The starting design is a nanobody of 118 residues, and it has no settled place on its target: the prediction cannot position it with confidence. That target is a thioredoxin from Streptosporangiales. Every structure and binding outcome described here comes from computation, and none from measurement.

Target sequence: MSTAIATTDTFDELINGDLPVLVEFGAVWCGPCRMIEPVLEEMSVEYADRLRVAKIDVDEHPEIAMRYGALSVPTLILFKDGEQIRRTVGARPKRQLLKALEGGF

Starting nanobody: QVQLVESGGGLVQAGGSLRLSCVVSGSIFRSSAFGWYRQAPGKQRELVAAIFVNGNTHYVDSVKGRFTISKDNAKKTVYLQMNSLKPEDTADYFCNLGLASIDGASVWGQGTQVTVSS

Residues are numbered sequentially along each chain, without an antibody numbering scheme. All substitutions are in the nanobody, whose binding loops are CDR1, CDR2 and CDR3. Each design is built on and compared with the reference, meaning the best design so far, which at first is the starting one.

## Design 1: position 35

The predicted binding outcome for p.Gly35Val, with the reference as the point of comparison, is a loss. A branched side chain replaces glycine in CDR1, but neither version has a reliable placement on the target, so contacts cannot explain the result. Gly35 stays.

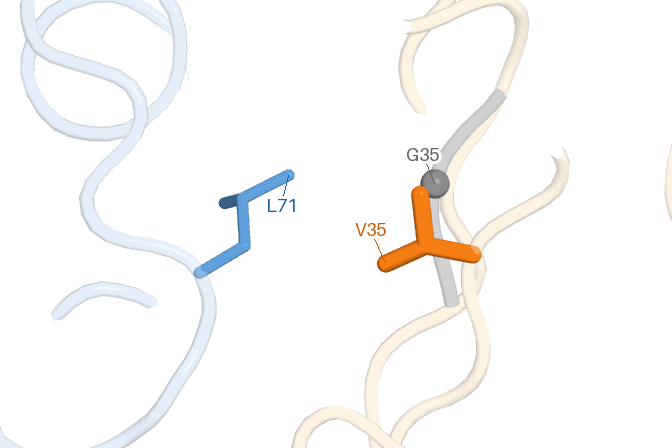
Close-up of p.Gly35Val with target Leu71, showing the old side chain in gray, the new one in orange and target residues in blue. Only one of the repeated predictions is pictured each time, with dashes for its possible hydrogen bonds; the text goes by what most predictions agree on, which may be fewer bonds.

## Design 2: position 59

Binding-wise, the p.Tyr59Trp variant is predicted to be impaired. This CDR2 position trades a phenol for a larger indole. The placement remains uncertain, leaving no contacts to interpret, and the starting design is still the reference.

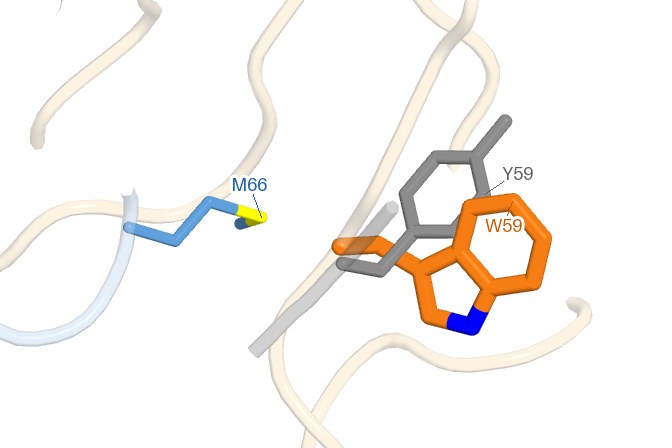
Close-up of p.Tyr59Trp with target Met66.

## Design 3: positions 54, 100 and 101

Computed for p.Asn54Pro/p.Ala100Ile/p.Ser101Gly: much tighter binding to the target. A defined interface now appears. Pro54 in CDR2 rests against target Trp29, while Ile100 in CDR3 meets target Trp29 and Pro32. Gly101 forms backbone-to-backbone hydrogen bonds with target Val73 and Ala91.

Nonpolar side chains suit the tryptophan and proline rings, and glycine plausibly lets the two main chains approach closely. The credit belongs to the three substitutions as a group, and all are carried into the new reference.

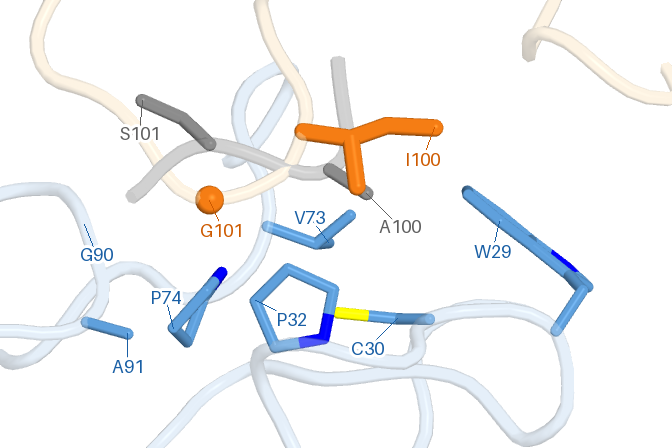
Close-up of p.Ala100Ile and p.Ser101Gly with target residues including Trp29, Pro32, Val73 and Ala91.

## Design 4: position 101

Against this reference, the predicted outcome for p.Gly101Ala is a large loss. Ala101 keeps the backbone hydrogen bonds to target Val73 and Ala91, so the contacts do not account for the drop. Even a methyl group may crowd this part of CDR3 or disfavor a backbone shape that glycine adopts easily. Gly101 is retained.

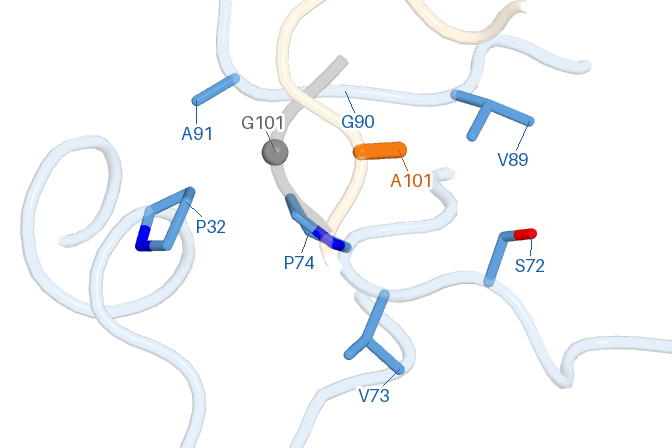
Close-up of p.Gly101Ala with target residues including Pro32, Val73 and Ala91.

## Design 5: position 101

In predicted binding, the p.Gly101Ile variant is severely impaired. Ile101 keeps the backbone bond to target Ala91 but loses the one to Val73. The effects reach beyond CDR3: binder Phe52 leaves target Trp29 and picks up Pro62 and Ala65, binder Val53 replaces Pro54 against Trp29, and binder Tyr37 loses target Leu71. Together with the alanine result, this suggests that position 101 has little room for a side chain. The reference stands.

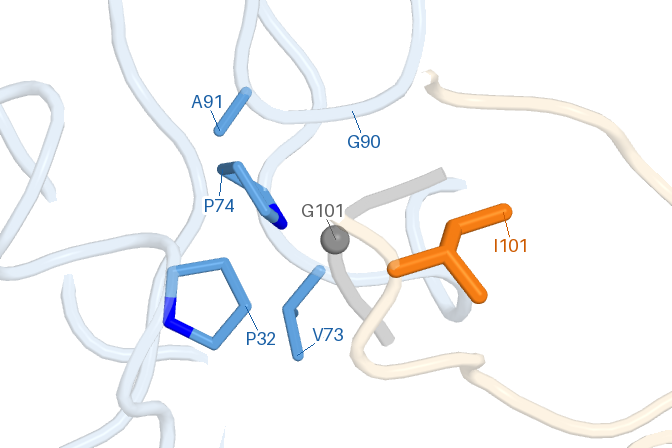
Close-up of p.Gly101Ile with target residues including Val73, Gly90 and Ala91.

## Design 6: position 34

Computed for p.Phe34Ile: weaker binding to the target. Either residue at this CDR1 position only grazes target Leu71, which gains a contact with binder Ala33 and loses one with binder Leu47. The cost may be indirect, since an aromatic ring here could support the nanobody's own fold. Phe34 is kept.

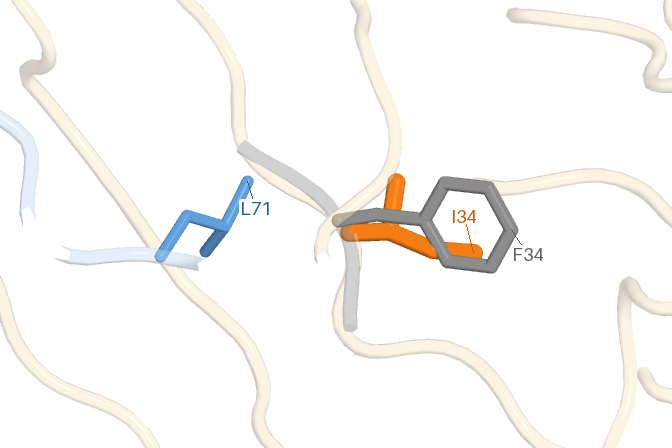
Close-up of p.Phe34Ile with target Leu71.

## Design 7: position 100

For p.Ile100Gly, the modelled outcome relative to the reference is a heavy loss. Glycine removes the side chain that lies against target Trp29 and Pro32, and the complex can no longer be placed reliably. Ile100 probably serves as a hydrophobic anchor, and three closely spaced glycines may also leave CDR3 too flexible. The isoleucine stays.

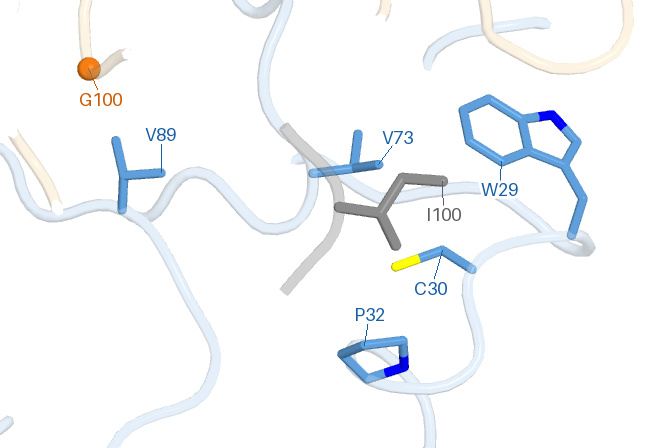
Close-up of p.Ile100Gly, laid onto the reference pose, with target residues including Trp29, Cys30 and Pro32.

## Design 8: position 54

Binding by the p.Pro54Val variant is expected to be greatly impaired. Pro54 sits against target Trp29, whereas Val54 finds no consistent partner. Binder Val53 takes up a contact with Trp29, but binder Phe52 loses its own, and binder His58 gives up both its hydrogen bond and its packing with target Asp59. Since valine is also nonpolar, proline's advantage likely lies in its ring and the shape it imposes on CDR2. Pro54 remains.

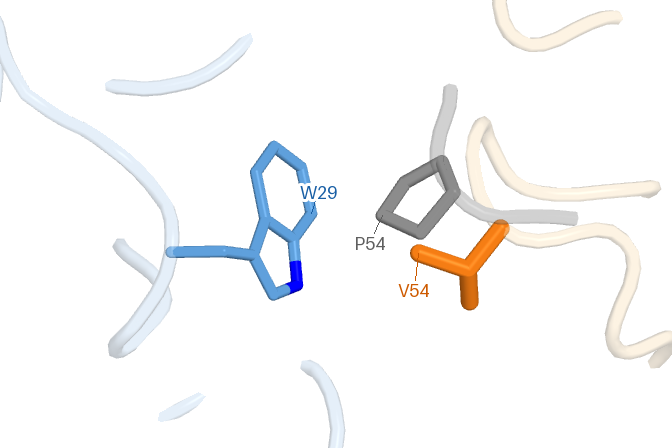
Close-up of p.Pro54Val with target Trp29.

## Design 9: positions 99, 100 and 101

Computed for p.Leu99Ile/p.Ile100Ala/p.Gly101Ser: much weaker binding to the target. Locally, little seems to change. Ile99 keeps leucine's main-chain hydrogen bonds to target Ser72 and Val73, Ala100 reaches target Cys30 as well as Trp29 and Pro32, and Ser101 still bonds to target Val73 and Ala91.

Farther away, binder Tyr37 loses target Leu71, binder Phe52 trades target Trp29 for Ala65, and binder His58 loses its bond to target Asp59 while meeting Met66. A side chain at 101 again accompanies a poor result, although no single substitution can be blamed. None is adopted.

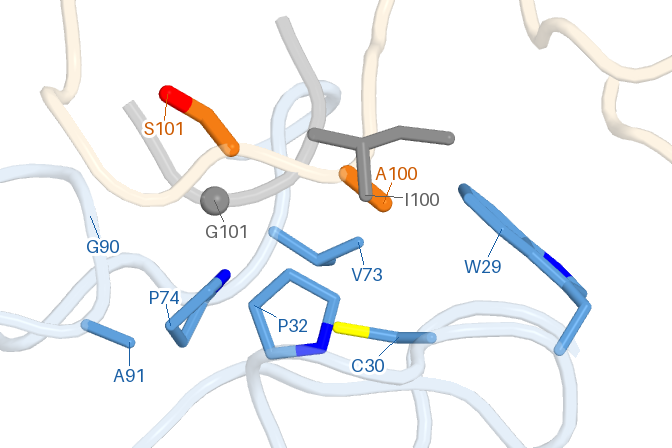
Close-up of p.Ile100Ala and p.Gly101Ser with target residues including Trp29, Cys30, Pro32, Val73 and Ala91.

## Design 10: position 99

The predicted outcome for p.Leu99Pro, set beside the reference, is a large loss. Leu99 in CDR3 uses its main chain to bond with target Ser72 and Val73, and with proline there is no dependable pose. Proline lacks an amide hydrogen and restricts backbone rotation, either of which could disrupt that pairing. The reference is unchanged.

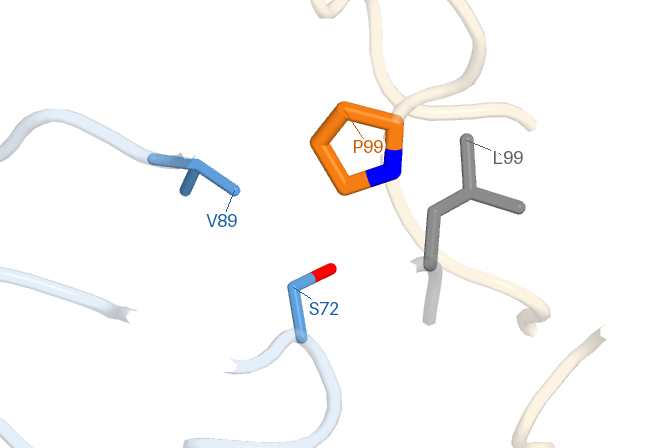
Close-up of p.Leu99Pro, laid onto the reference pose, with target Ser72 and Val89.

## Design 11: position 35

Binding-wise, the p.Gly35Lys variant is computed to be strongly impaired. Gly35 lies at the edge of contact with target Leu71, and with lysine the placement becomes uncertain. A long, charged side chain is probably hard to accommodate beside this nonpolar residue. Glycine stays.

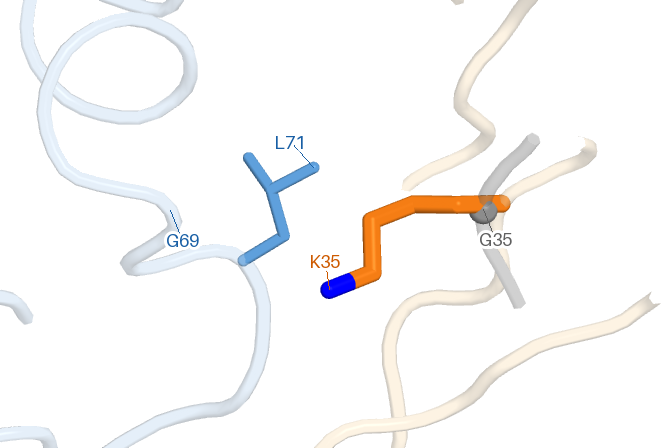
Close-up of p.Gly35Lys with target Gly69 and Leu71.

## Design 12: positions 35, 58 and 99

Computed for p.Gly35Lys/p.His58Asn/p.Leu99Val: far weaker binding to the target. In the reference, His58 in CDR2 hydrogen-bonds to target Asp59 and lies against both it and Pro62, while Leu99 pairs with the target through its backbone. The variant has no trustworthy pose. Lys35 alone already has that effect, so little can be concluded about Asn58 or Val99. All three are set aside.

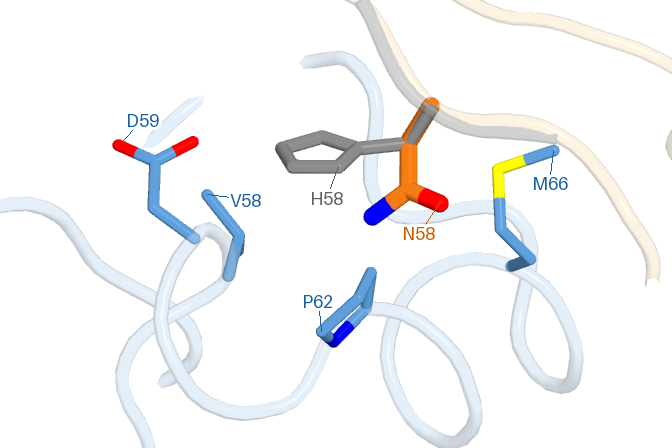
Close-up of p.His58Asn, laid onto the reference pose, with target Val58, Asp59, Pro62 and Met66.

## Design 13: position 52

Compared with the reference, the modelled outcome for p.Phe52Arg is a steep loss. Phe52 in CDR2 nestles among target Trp29, Val58 and Leu71, and arginine leaves the nanobody without a defined position. The likely reason is that a charged group suits this hydrophobic cluster poorly, even with target Asp59 nearby. Phe52 is retained.

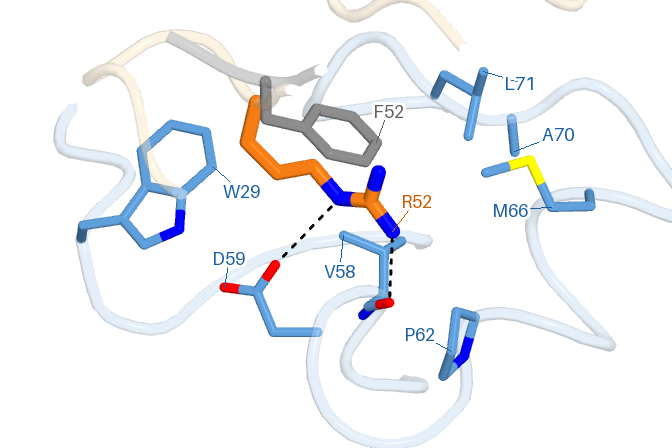
Close-up of p.Phe52Arg with target residues including Trp29, Val58, Asp59 and Leu71.

## Design 14: position 99

In predicted binding, the p.Leu99Gly variant is improved. Gly99 preserves the main-chain bonds to target Ser72 and Val73 and adds a backbone-to-backbone bond with Leu71. Further along CDR3, the backbone of Ile102 now bonds to target Ser72, and Asp103 meets target Val89. In exchange, binder Gly101 loses its bond to target Ala91, and Asp103 loses a salt bridge with target Arg92.

Removing the leucine side chain apparently lets CDR3 settle more closely along target residues 71 to 73, which seems to outweigh those losses. This design becomes the reference.

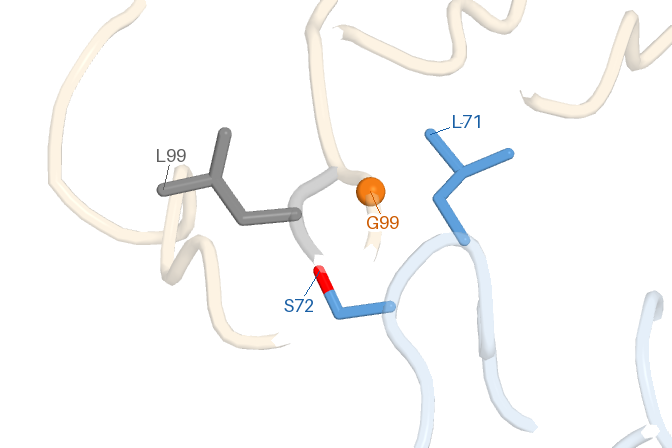
Close-up of p.Leu99Gly with target Leu71 and Ser72.

## Design 15: position 104

Computed for p.Gly104Thr: essentially unaltered binding to the target. Neither residue at this CDR3 position makes a lasting contact, which may be why a side chain is tolerated. Elsewhere, target Leu71 exchanges binder Leu47 for binder Ala33. The reference keeps Gly104.

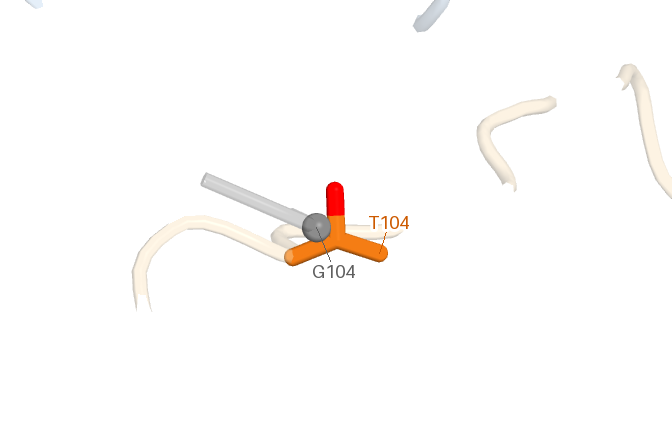
Close-up of p.Gly104Thr, with no target residue near enough to be drawn.

## Design 16: positions 52, 103 and 104

The predicted outcome for p.Phe52Met/p.Asp103Pro/p.Gly104Thr, measured against the reference, is a large loss. Met52 holds on to target Trp29 and Leu71 but misses Val58. Pro103 lacks the aspartate's contact with target Val89, and Thr104 remains unengaged.

The nanobody also moves on the target. Binder Tyr37, Leu47 and Ala50 lose target Leu71, Gly69 and Met66, respectively, while binder Ala33 and Gly98 gain contacts with target Leu71 and Ser72. Thr104 is about neutral alone, so suspicion falls on Met52, Pro103 or the combination. None is carried forward.

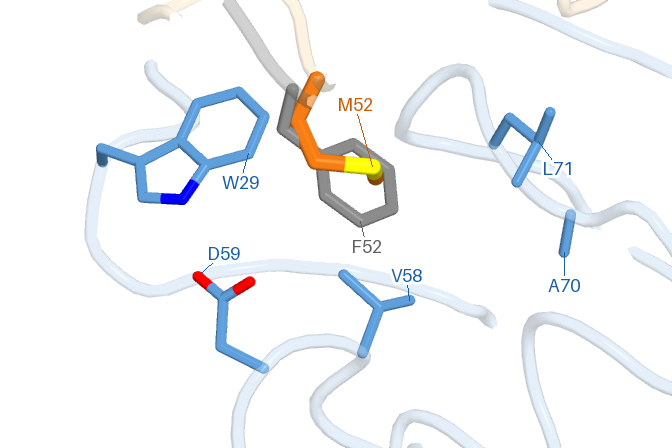
Close-up of p.Phe52Met with target residues including Trp29, Val58 and Leu71.

## Design 17: position 103

Binding-wise, the p.Asp103Glu variant is predicted to be improved. Both acidic residues lie against Val89, in a strand of the target, and no new contact explains the gain. Glutamate's extra methylene may fit the valine better while holding the charge farther from it. Glu103 joins the reference.

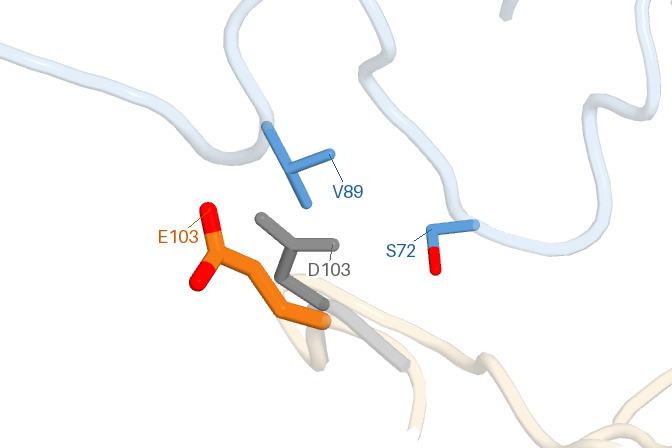
Close-up of p.Asp103Glu with target Ser72 and Val89.

## Design 18: positions 54, 97 and 98

Computed for p.Pro54Trp/p.Leu97Phe/p.Gly98Leu: much weaker binding to the target. In the reference, Pro54 rests on target Trp29, while in CDR3 Leu97 brushes target Leu71 and Gly98 brushes Leu71 and Ser72. With all three enlarged, the prediction finds no reliable arrangement. Crowding is plausible, as is the loss of proline's hold on CDR2, but the effects cannot be separated. The reference stands.

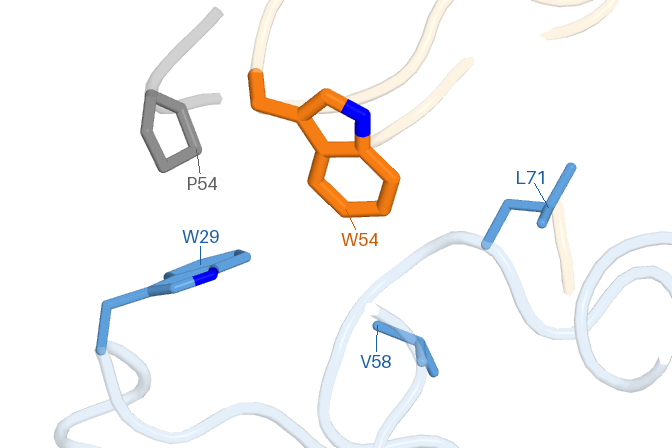
Close-up of p.Pro54Trp with target Trp29, Val58 and Leu71.

## The resulting interface

The best design overall is design 17, which carries p.Asn54Pro/p.Leu99Gly/p.Ala100Ile/p.Ser101Gly/p.Asp103Glu. It is predicted to bind far better than the starting nanobody, and its interface is modelled with confidence.

Final nanobody: QVQLVESGGGLVQAGGSLRLSCVVSGSIFRSSAFGWYRQAPGKQRELVAAIFVPGNTHYVDSVKGRFTISKDNAKKTVYLQMNSLKPEDTADYFCNLGGIGIEGASVWGQGTQVTVSS

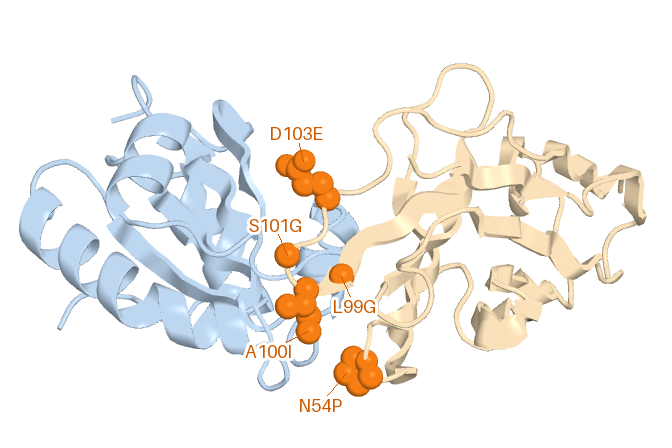
The whole final complex, with the target in pale blue, the binder in pale orange and the side chains that differ from the start as orange spheres.

The predictions favor a binder that covers the target's nonpolar surface and pairs with its exposed main chain. Around target Trp29, they favor an aromatic Phe52 that also reaches target Val58 and Leu71, a rigid Pro54, and a hydrophobic Ile100 that also meets target Pro32. Along target Leu71, Ser72 and Val73, binder residues 99, 101 and 102 supply backbone hydrogen bonds, and glycine does best among the residues tried at 99 and 101. Beside target Val89, glutamate at binder position 103 is preferred to aspartate.

Binder Tyr37, Leu47, Ala50 and Val60 extend the nonpolar contact over target Met66, Gly69 and Leu71, while binder Asn56 and His58 hydrogen-bond to target Asp59. These positions are never varied alone, so their ideal side chains remain open.

Within the binder, the predictions argue against a side chain at 101, proline at 99, glycine at 100, replacing Pro54 or Phe34, and a long positive side chain at 35 or 52. Overall, they favor hydrophobic side chains where the target offers a nonpolar surface, and no side chain at 99 and 101, where the two backbones meet.